Student: The target is a bacterial peptidase C51 domain-containing protein: MREATGHNDGPQVEAFLRTVGLGAGYAWCAAFVKWCLLNAGVASAKAINAMAASTHRPGHLVYYKGKWLKQPRPGDVATIYYKSLKRIGHTLFFHGITGNGMIYSVEGNTNSQNSREGNGTYMRIRQIGGIYSISQWLDD

The starting minibinder is: DRDIKRDKIPMAILLSMYKQGSSSFKEYFEFVKKRAKTDLLKEFLSYYEKTGDMSKTYRDVALKN

Computed backbone of the complex, before any changes:
């Protein structure tokens, strides 16, 4: 890993990136999602590539453009659109609604806002207004 | 079974956090424990509490099911 994200996360990040055909030194949020889904036996996750946008699944949306389209469940996959990049730039697992327009998330390739341990895998709370879409991959 | 597949997602996340030394590991473990509904997930969490070793727990419980 060229620029390691933090403590002892190099080999695990490399394992994530292998699922998308990449070595060290690349953004790995989508690789993290793909790795988890494949290890859970979700064969449709084979379609995920290194780009965060690949987790956006138009035919399987739970949330899009500010609207809940289906009941969300833990393990559904959220995306964040980055205006600066003019594309979906981040992806993460939805884990529940906290209320007051907030959700629980679990995400790789992110920095904890509550510690300085560097880029890694963290549980966070995010505003739903910052979420571009949430997609089902478990195919209810 | 979709409930089993859904439960394997937190198992994989816990393994990743453990291996990375993430400060979220303990908080996320308790988050999952309070919400665990399947026997498989409960067995996974209990196995970790007994062994203290998430790599062994994942190998012995998650990968065998």

Where do they meet?

Tutor: Binder helix 1 lies along target Trp35, Cys36, Leu37 and Phe93. The following loop and helix 2 meet target His95 and the strand from Thr121 to Met123. Every structure and binding effect here is computed, not measured. Edited residues are always the binder's, and the partners they touch are the target's.

Student: Met17 packs against Thr121, Tyr122 and Met123. How does valine in its place rank against the starting design, our incumbent?

Tutor: Their predicted binding is equivalent, although valine only grazes Thr121.

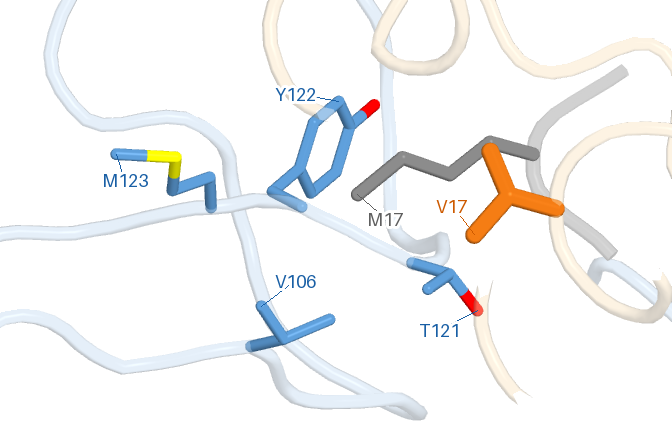
Valine replacing Met17 near Thr121 and Met123, with the old side chain gray, the new orange and target residues blue. Dashes in these pictures mark polar contacts in a single prediction; the text goes by what most predictions agree on, which may be fewer bonds.

Student: Arg35 brushes Tyr104. Should I prioritize glutamate in its place?

Tutor: No particular reason; predicted binding is unchanged. Glutamate finds no lasting partner, suggesting a peripheral position.

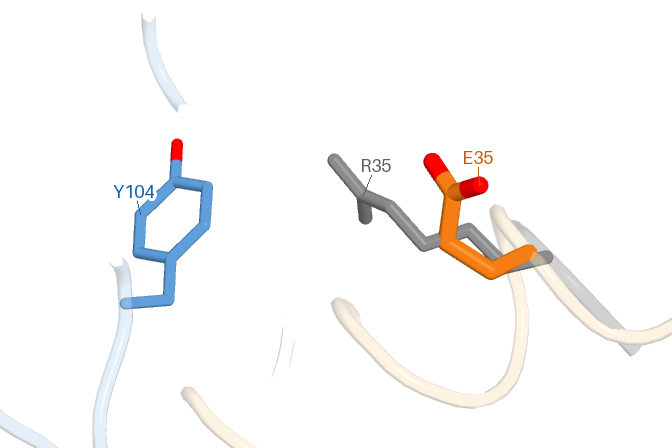
Glutamate replacing Arg35, with target Tyr104.

Student: Tyr58 hydrogen-bonds to Asn39. Does histidine in its place sacrifice strength?

Tutor: No, predicted strength is preserved. The bond disappears, so it seems dispensable.

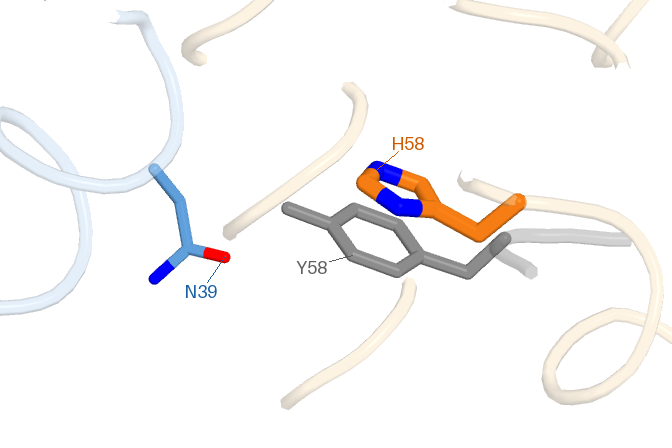
Histidine replacing Tyr58, with target Asn39.

Student: Back to Met17, against the strand. How does alanine in its place rank?

Tutor: The incumbent is predicted to bind more strongly. Alanine hardly reaches Thr121. Since valine is tolerated, some hydrophobic bulk probably matters here.

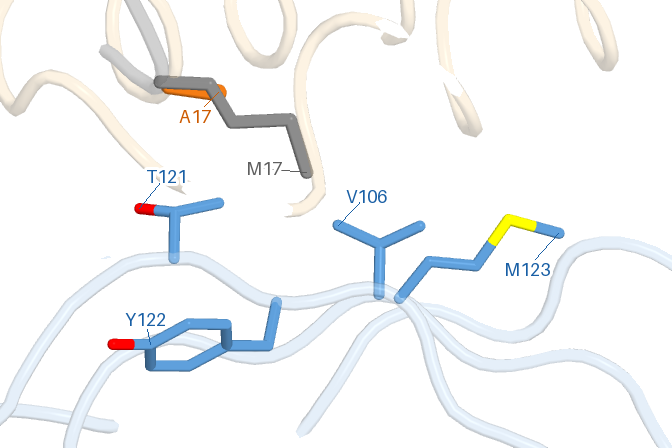
Alanine replacing Met17, beside target Thr121, Tyr122 and Met123.

Student: Arg2 hydrogen-bonds to the backbone of Leu138 and Asp139; Gly21 skims His7 and Glu117. Should I prioritize tryptophan in place of Arg2 with aspartate in place of Gly21?

Tutor: Not especially; modelled binding holds level. Tryptophan rests on Pro74 and His95, perhaps offsetting the lost bonds, while aspartate grazes the target's Arg2.

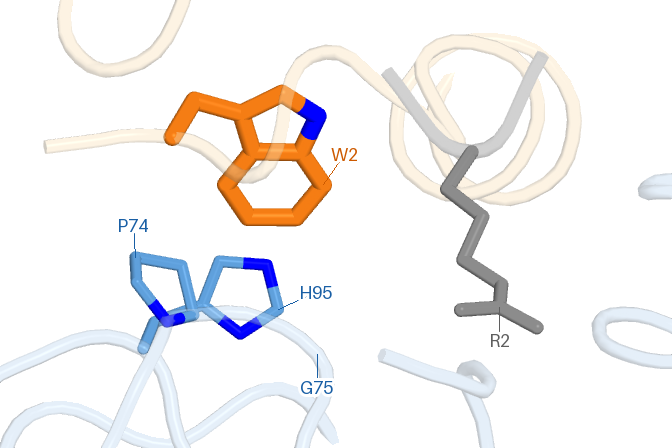
Tryptophan replacing Arg2, near target Pro74 and His95, with the old binder overlaid on the new pose.

Student: Arg6 packs against Arg73 and Leu138, bonds to Pro74's backbone and pairs with Asp140. Does lysine in its place sacrifice strength, alongside methionine in place of backbone-bonding Arg2?

Tutor: No, computed strength is preserved. Methionine has no stable partner, and lysine merely sits near the like-charged Arg73. Neither arginine looks essential.

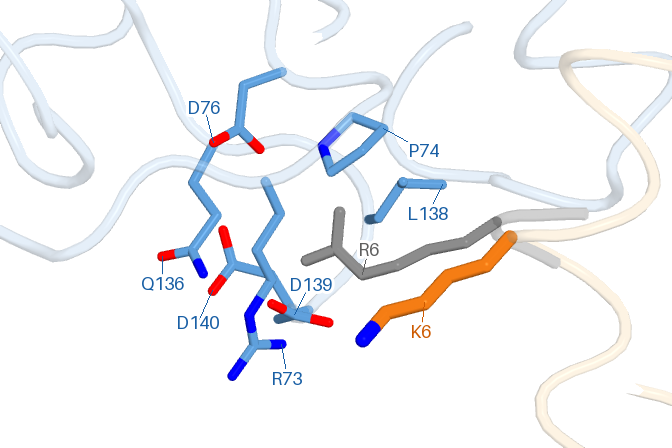
Lysine replacing Arg6, near target Arg73, Pro74 and Asp140.

Student: Ser22 hydrogen-bonds to Thr121's backbone, on the strand Met17 covers. Rank tryptophan in place of Ser22 with histidine in place of Met17.

Tutor: The incumbent is predicted to be stronger. Both newcomers bond to Thr121 and touch Met1, but position 17 loses Tyr122 and Met123. Histidine's polarity or tryptophan's bulk could be responsible.

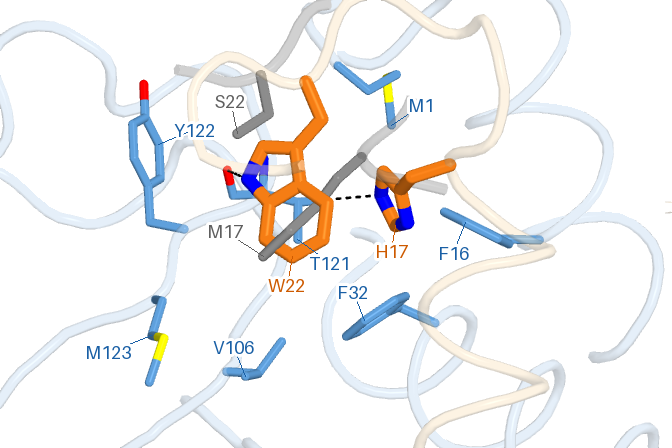
Tryptophan replacing Ser22 and histidine replacing Met17, around target Thr121 and Tyr122.

Student: Lys8 leans on Ala40; Gln20 hydrogen-bonds to Thr121's side chain and backbone. Should I prioritize glutamate in place of Lys8 with arginine in place of Gln20?

Tutor: No, predicted binding falls sharply. Glutamate still touches Ala40, while arginine leaves Thr121 for Gln12, Trp28 and Asn119's backbone. Losing glutamine's bonds may hurt, but so may the charge reversal.

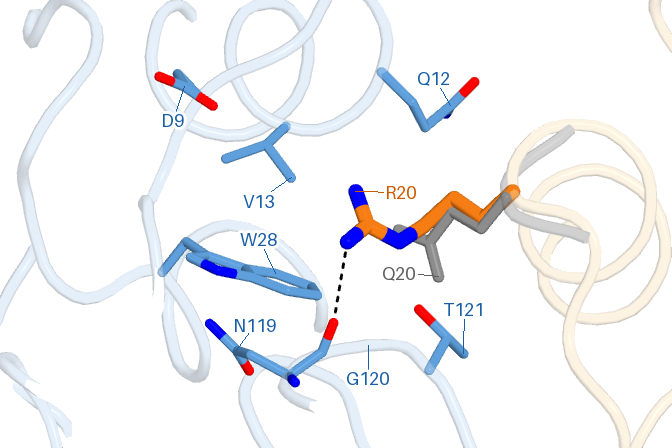
Arginine replacing Gln20, among target Gln12, Trp28, Asn119 and Thr121.

Student: Arg2 holds the target's tail, and Gly21 skims Glu117. Does leucine in place of Arg2 with alanine in place of Gly21 sacrifice strength?

Tutor: Yes, a great deal in the prediction. Neither keeps a partner, and binder Ser23 loses its bonds to Glu117. The loop may shift, though other edits at both positions are tolerated, leaving the cause uncertain.

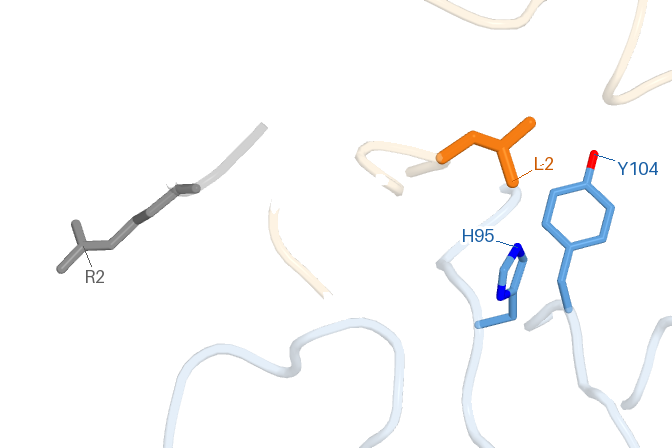
Leucine replacing Arg2, with target His95 and Tyr104 and the old binder overlaid on the new pose.

Student: Lys19 just reaches Gln12. How does glutamine in its place rank?

Tutor: They look equivalent in the model. Glutamine packs against Gln12 and hydrogen-bonds to it, perhaps only replacing bonds to water.

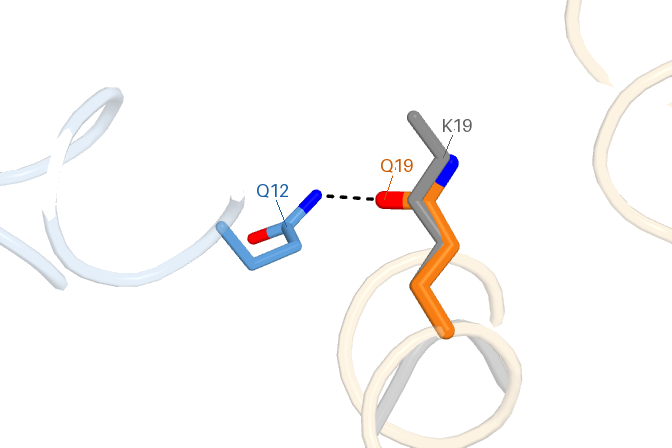
Glutamine replacing Lys19, beside target Gln12.

Student: Ser24 touches Tyr122 and bonds to Met123's backbone; Glu27 rests on Met123. Should I prioritize phenylalanine in place of Ser24 with methionine in place of Glu27?

Tutor: No particular reason; expected binding is unchanged. Methionine loses contact, and phenylalanine covers Tyr122 and Met123, possibly compensating for serine's lost bond.

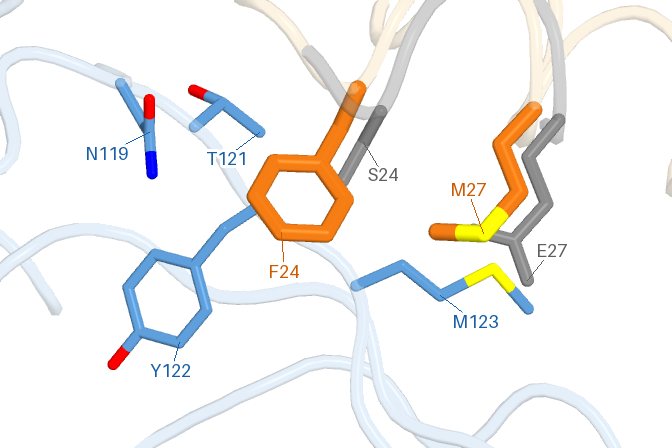
Phenylalanine replacing Ser24 and methionine replacing Glu27, near target Tyr122 and Met123.

Student: Does phenylalanine in place of Ser22, which bonds to Thr121's backbone, sacrifice strength?

Tutor: Yes, predicted strength drops steeply. The mutant cannot be placed reliably, so its contacts are unknown. A rigid ring may fit this loop poorly.

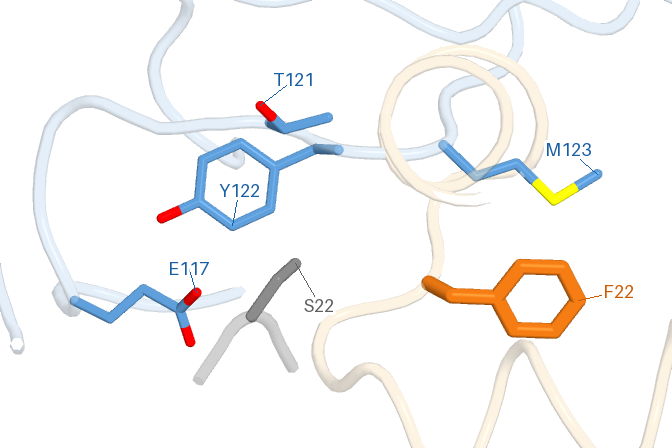
Phenylalanine replacing Ser22, overlaid on the incumbent's pose near target Thr121 and Tyr122.

Student: Ile13 sits against Phe93 and Val106. Rank tyrosine in its place.

Tutor: The incumbent has stronger predicted binding. Tyrosine keeps those partners and adds Cys36, but is probably too large or polar for this hydrophobic patch.

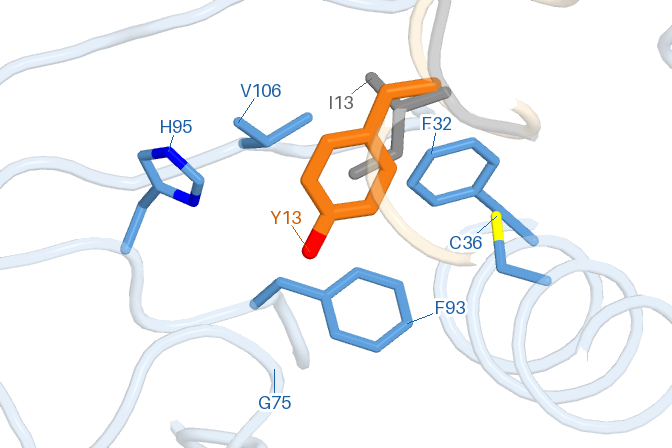
Tyrosine replacing Ile13, among target Cys36, Phe93 and Val106.

Student: Phe31 packs against His95, Tyr104 and Met123. Should I prioritize tyrosine in its place?

Tutor: Yes, predicted binding rises, and this mutant becomes the incumbent. The ring keeps its packing, while the hydroxyl bonds to His95's backbone, which likely explains the gain.

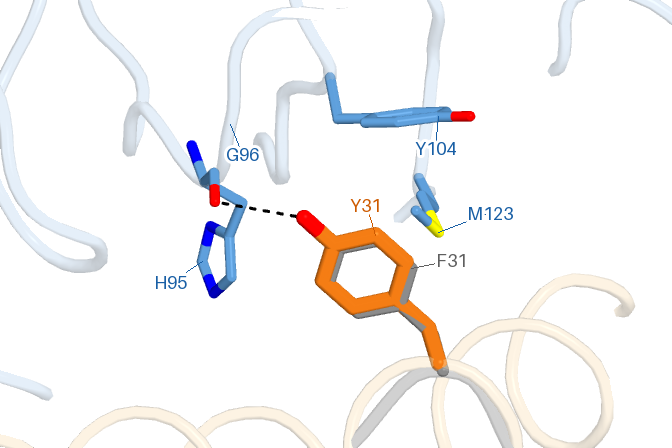
Tyrosine replacing Phe31, beside target His95, Tyr104 and Met123.

Student: Val32 has no regular partner. Does glutamine in its place sacrifice strength?

Tutor: No, modelled strength matches the new incumbent's. Glutamine only brushes His95, apparently too lightly to matter.

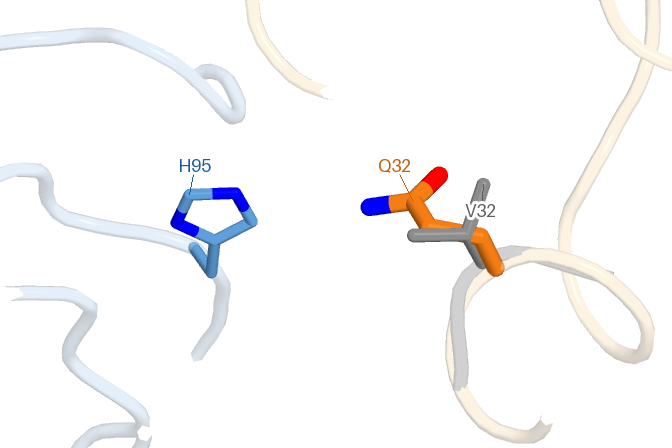
Glutamine replacing Val32, near target His95.

Student: How does methionine in place of Ser22, Thr121's bonding partner, rank?

Tutor: The two are predicted to be equivalent. Methionine trades the bond for packing along Gly120, Thr121 and Tyr122. Its flexibility may let it settle where phenylalanine cannot.

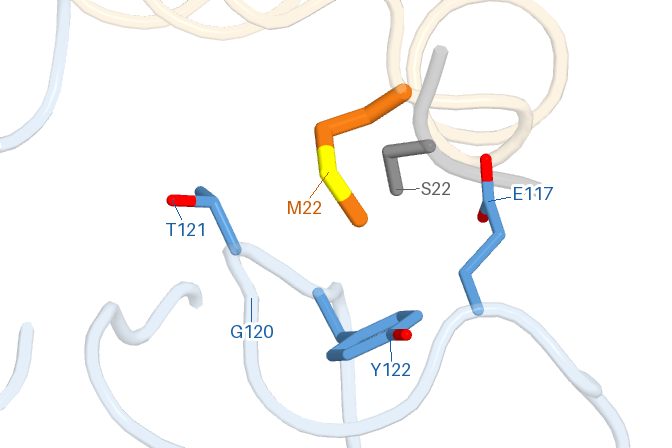
Methionine replacing Ser22, along target Gly120, Thr121 and Tyr122.

Student: Lys5 bonds to Gly41's backbone and touches Leu138; Leu15 grazes Trp35. Should I prioritize arginine in place of Lys5 with tyrosine in place of Leu15?

Tutor: Yes, predicted binding rises, and both edits join Tyr31 in the incumbent. Arginine lies against Ala40, Val42 and Leu138 and forms a salt bridge with Asp140. Tyrosine packs against Gln12 and Trp35. Either could account for the gain.

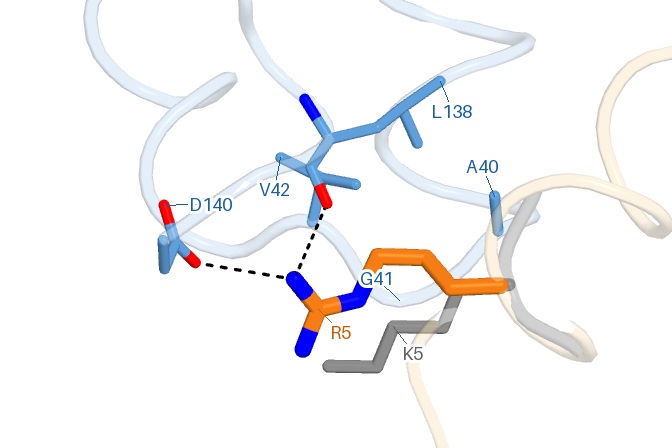
Arginine replacing Lys5, near target Ala40, Val42, Leu138 and Asp140.

Student: Arg5 now pairs with Asp140, and Glu27 rests on Met123. Does histidine in place of Arg5 with glutamine in place of Glu27 sacrifice strength?

Tutor: Yes, predicted strength falls. Glutamine retains Met123, but the shorter, mostly neutral histidine loses the salt bridge and most packing. That suggests position 5, without isolating it.

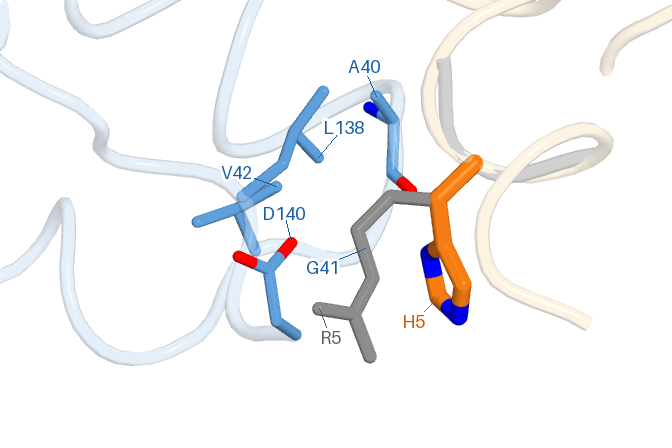
Histidine replacing Arg5, near target Ala40, Leu138 and Asp140.

Student: Which design is best overall?

Tutor: The one carrying Arg5, Tyr15 and Tyr31, predicted to bind more strongly than the start, with a confidently modelled interface: DRDIRRDKIPMAILYSMYKQGSSSFKEYFEYVKKRAKTDLLKEFLSYYEKTGDMSKTYRDVALKN

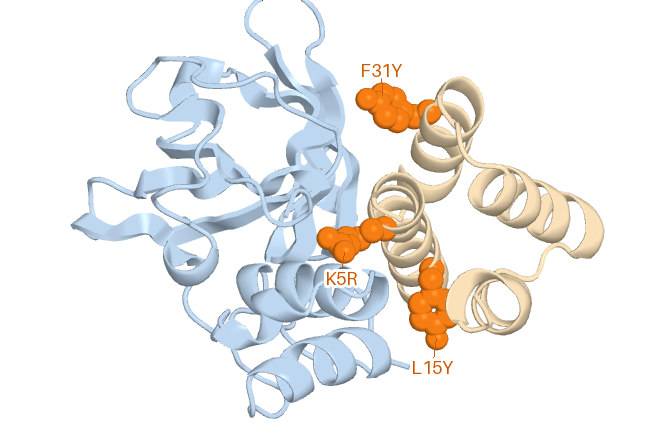
The final complex, with the target pale blue, the binder pale orange and changed side chains as orange spheres.

Student: What does this target want from a binder?

Tutor: The predictions favor a hydrophobic face on helix 1, with binder Ile9 and Ile13 against target Phe93, and methionine or valine at 17. On helix 2, binder Tyr28 and Tyr31 both pack against and hydrogen-bond to target His95. Binder Arg5, reaching target Asp140, and Tyr15, covering target Trp35, are favored as a pair. In and beside the binder's loop, the predictions support keeping Gln20 bonded to target Thr121, and serine or methionine at 22.

They argue against tyrosine at binder position 13, alanine at 17 and phenylalanine at 22. Also disfavored, though only as pairs, are binder Glu8 with Arg20, Leu2 with Ala21, His17 with Trp22, and His5 with Gln27.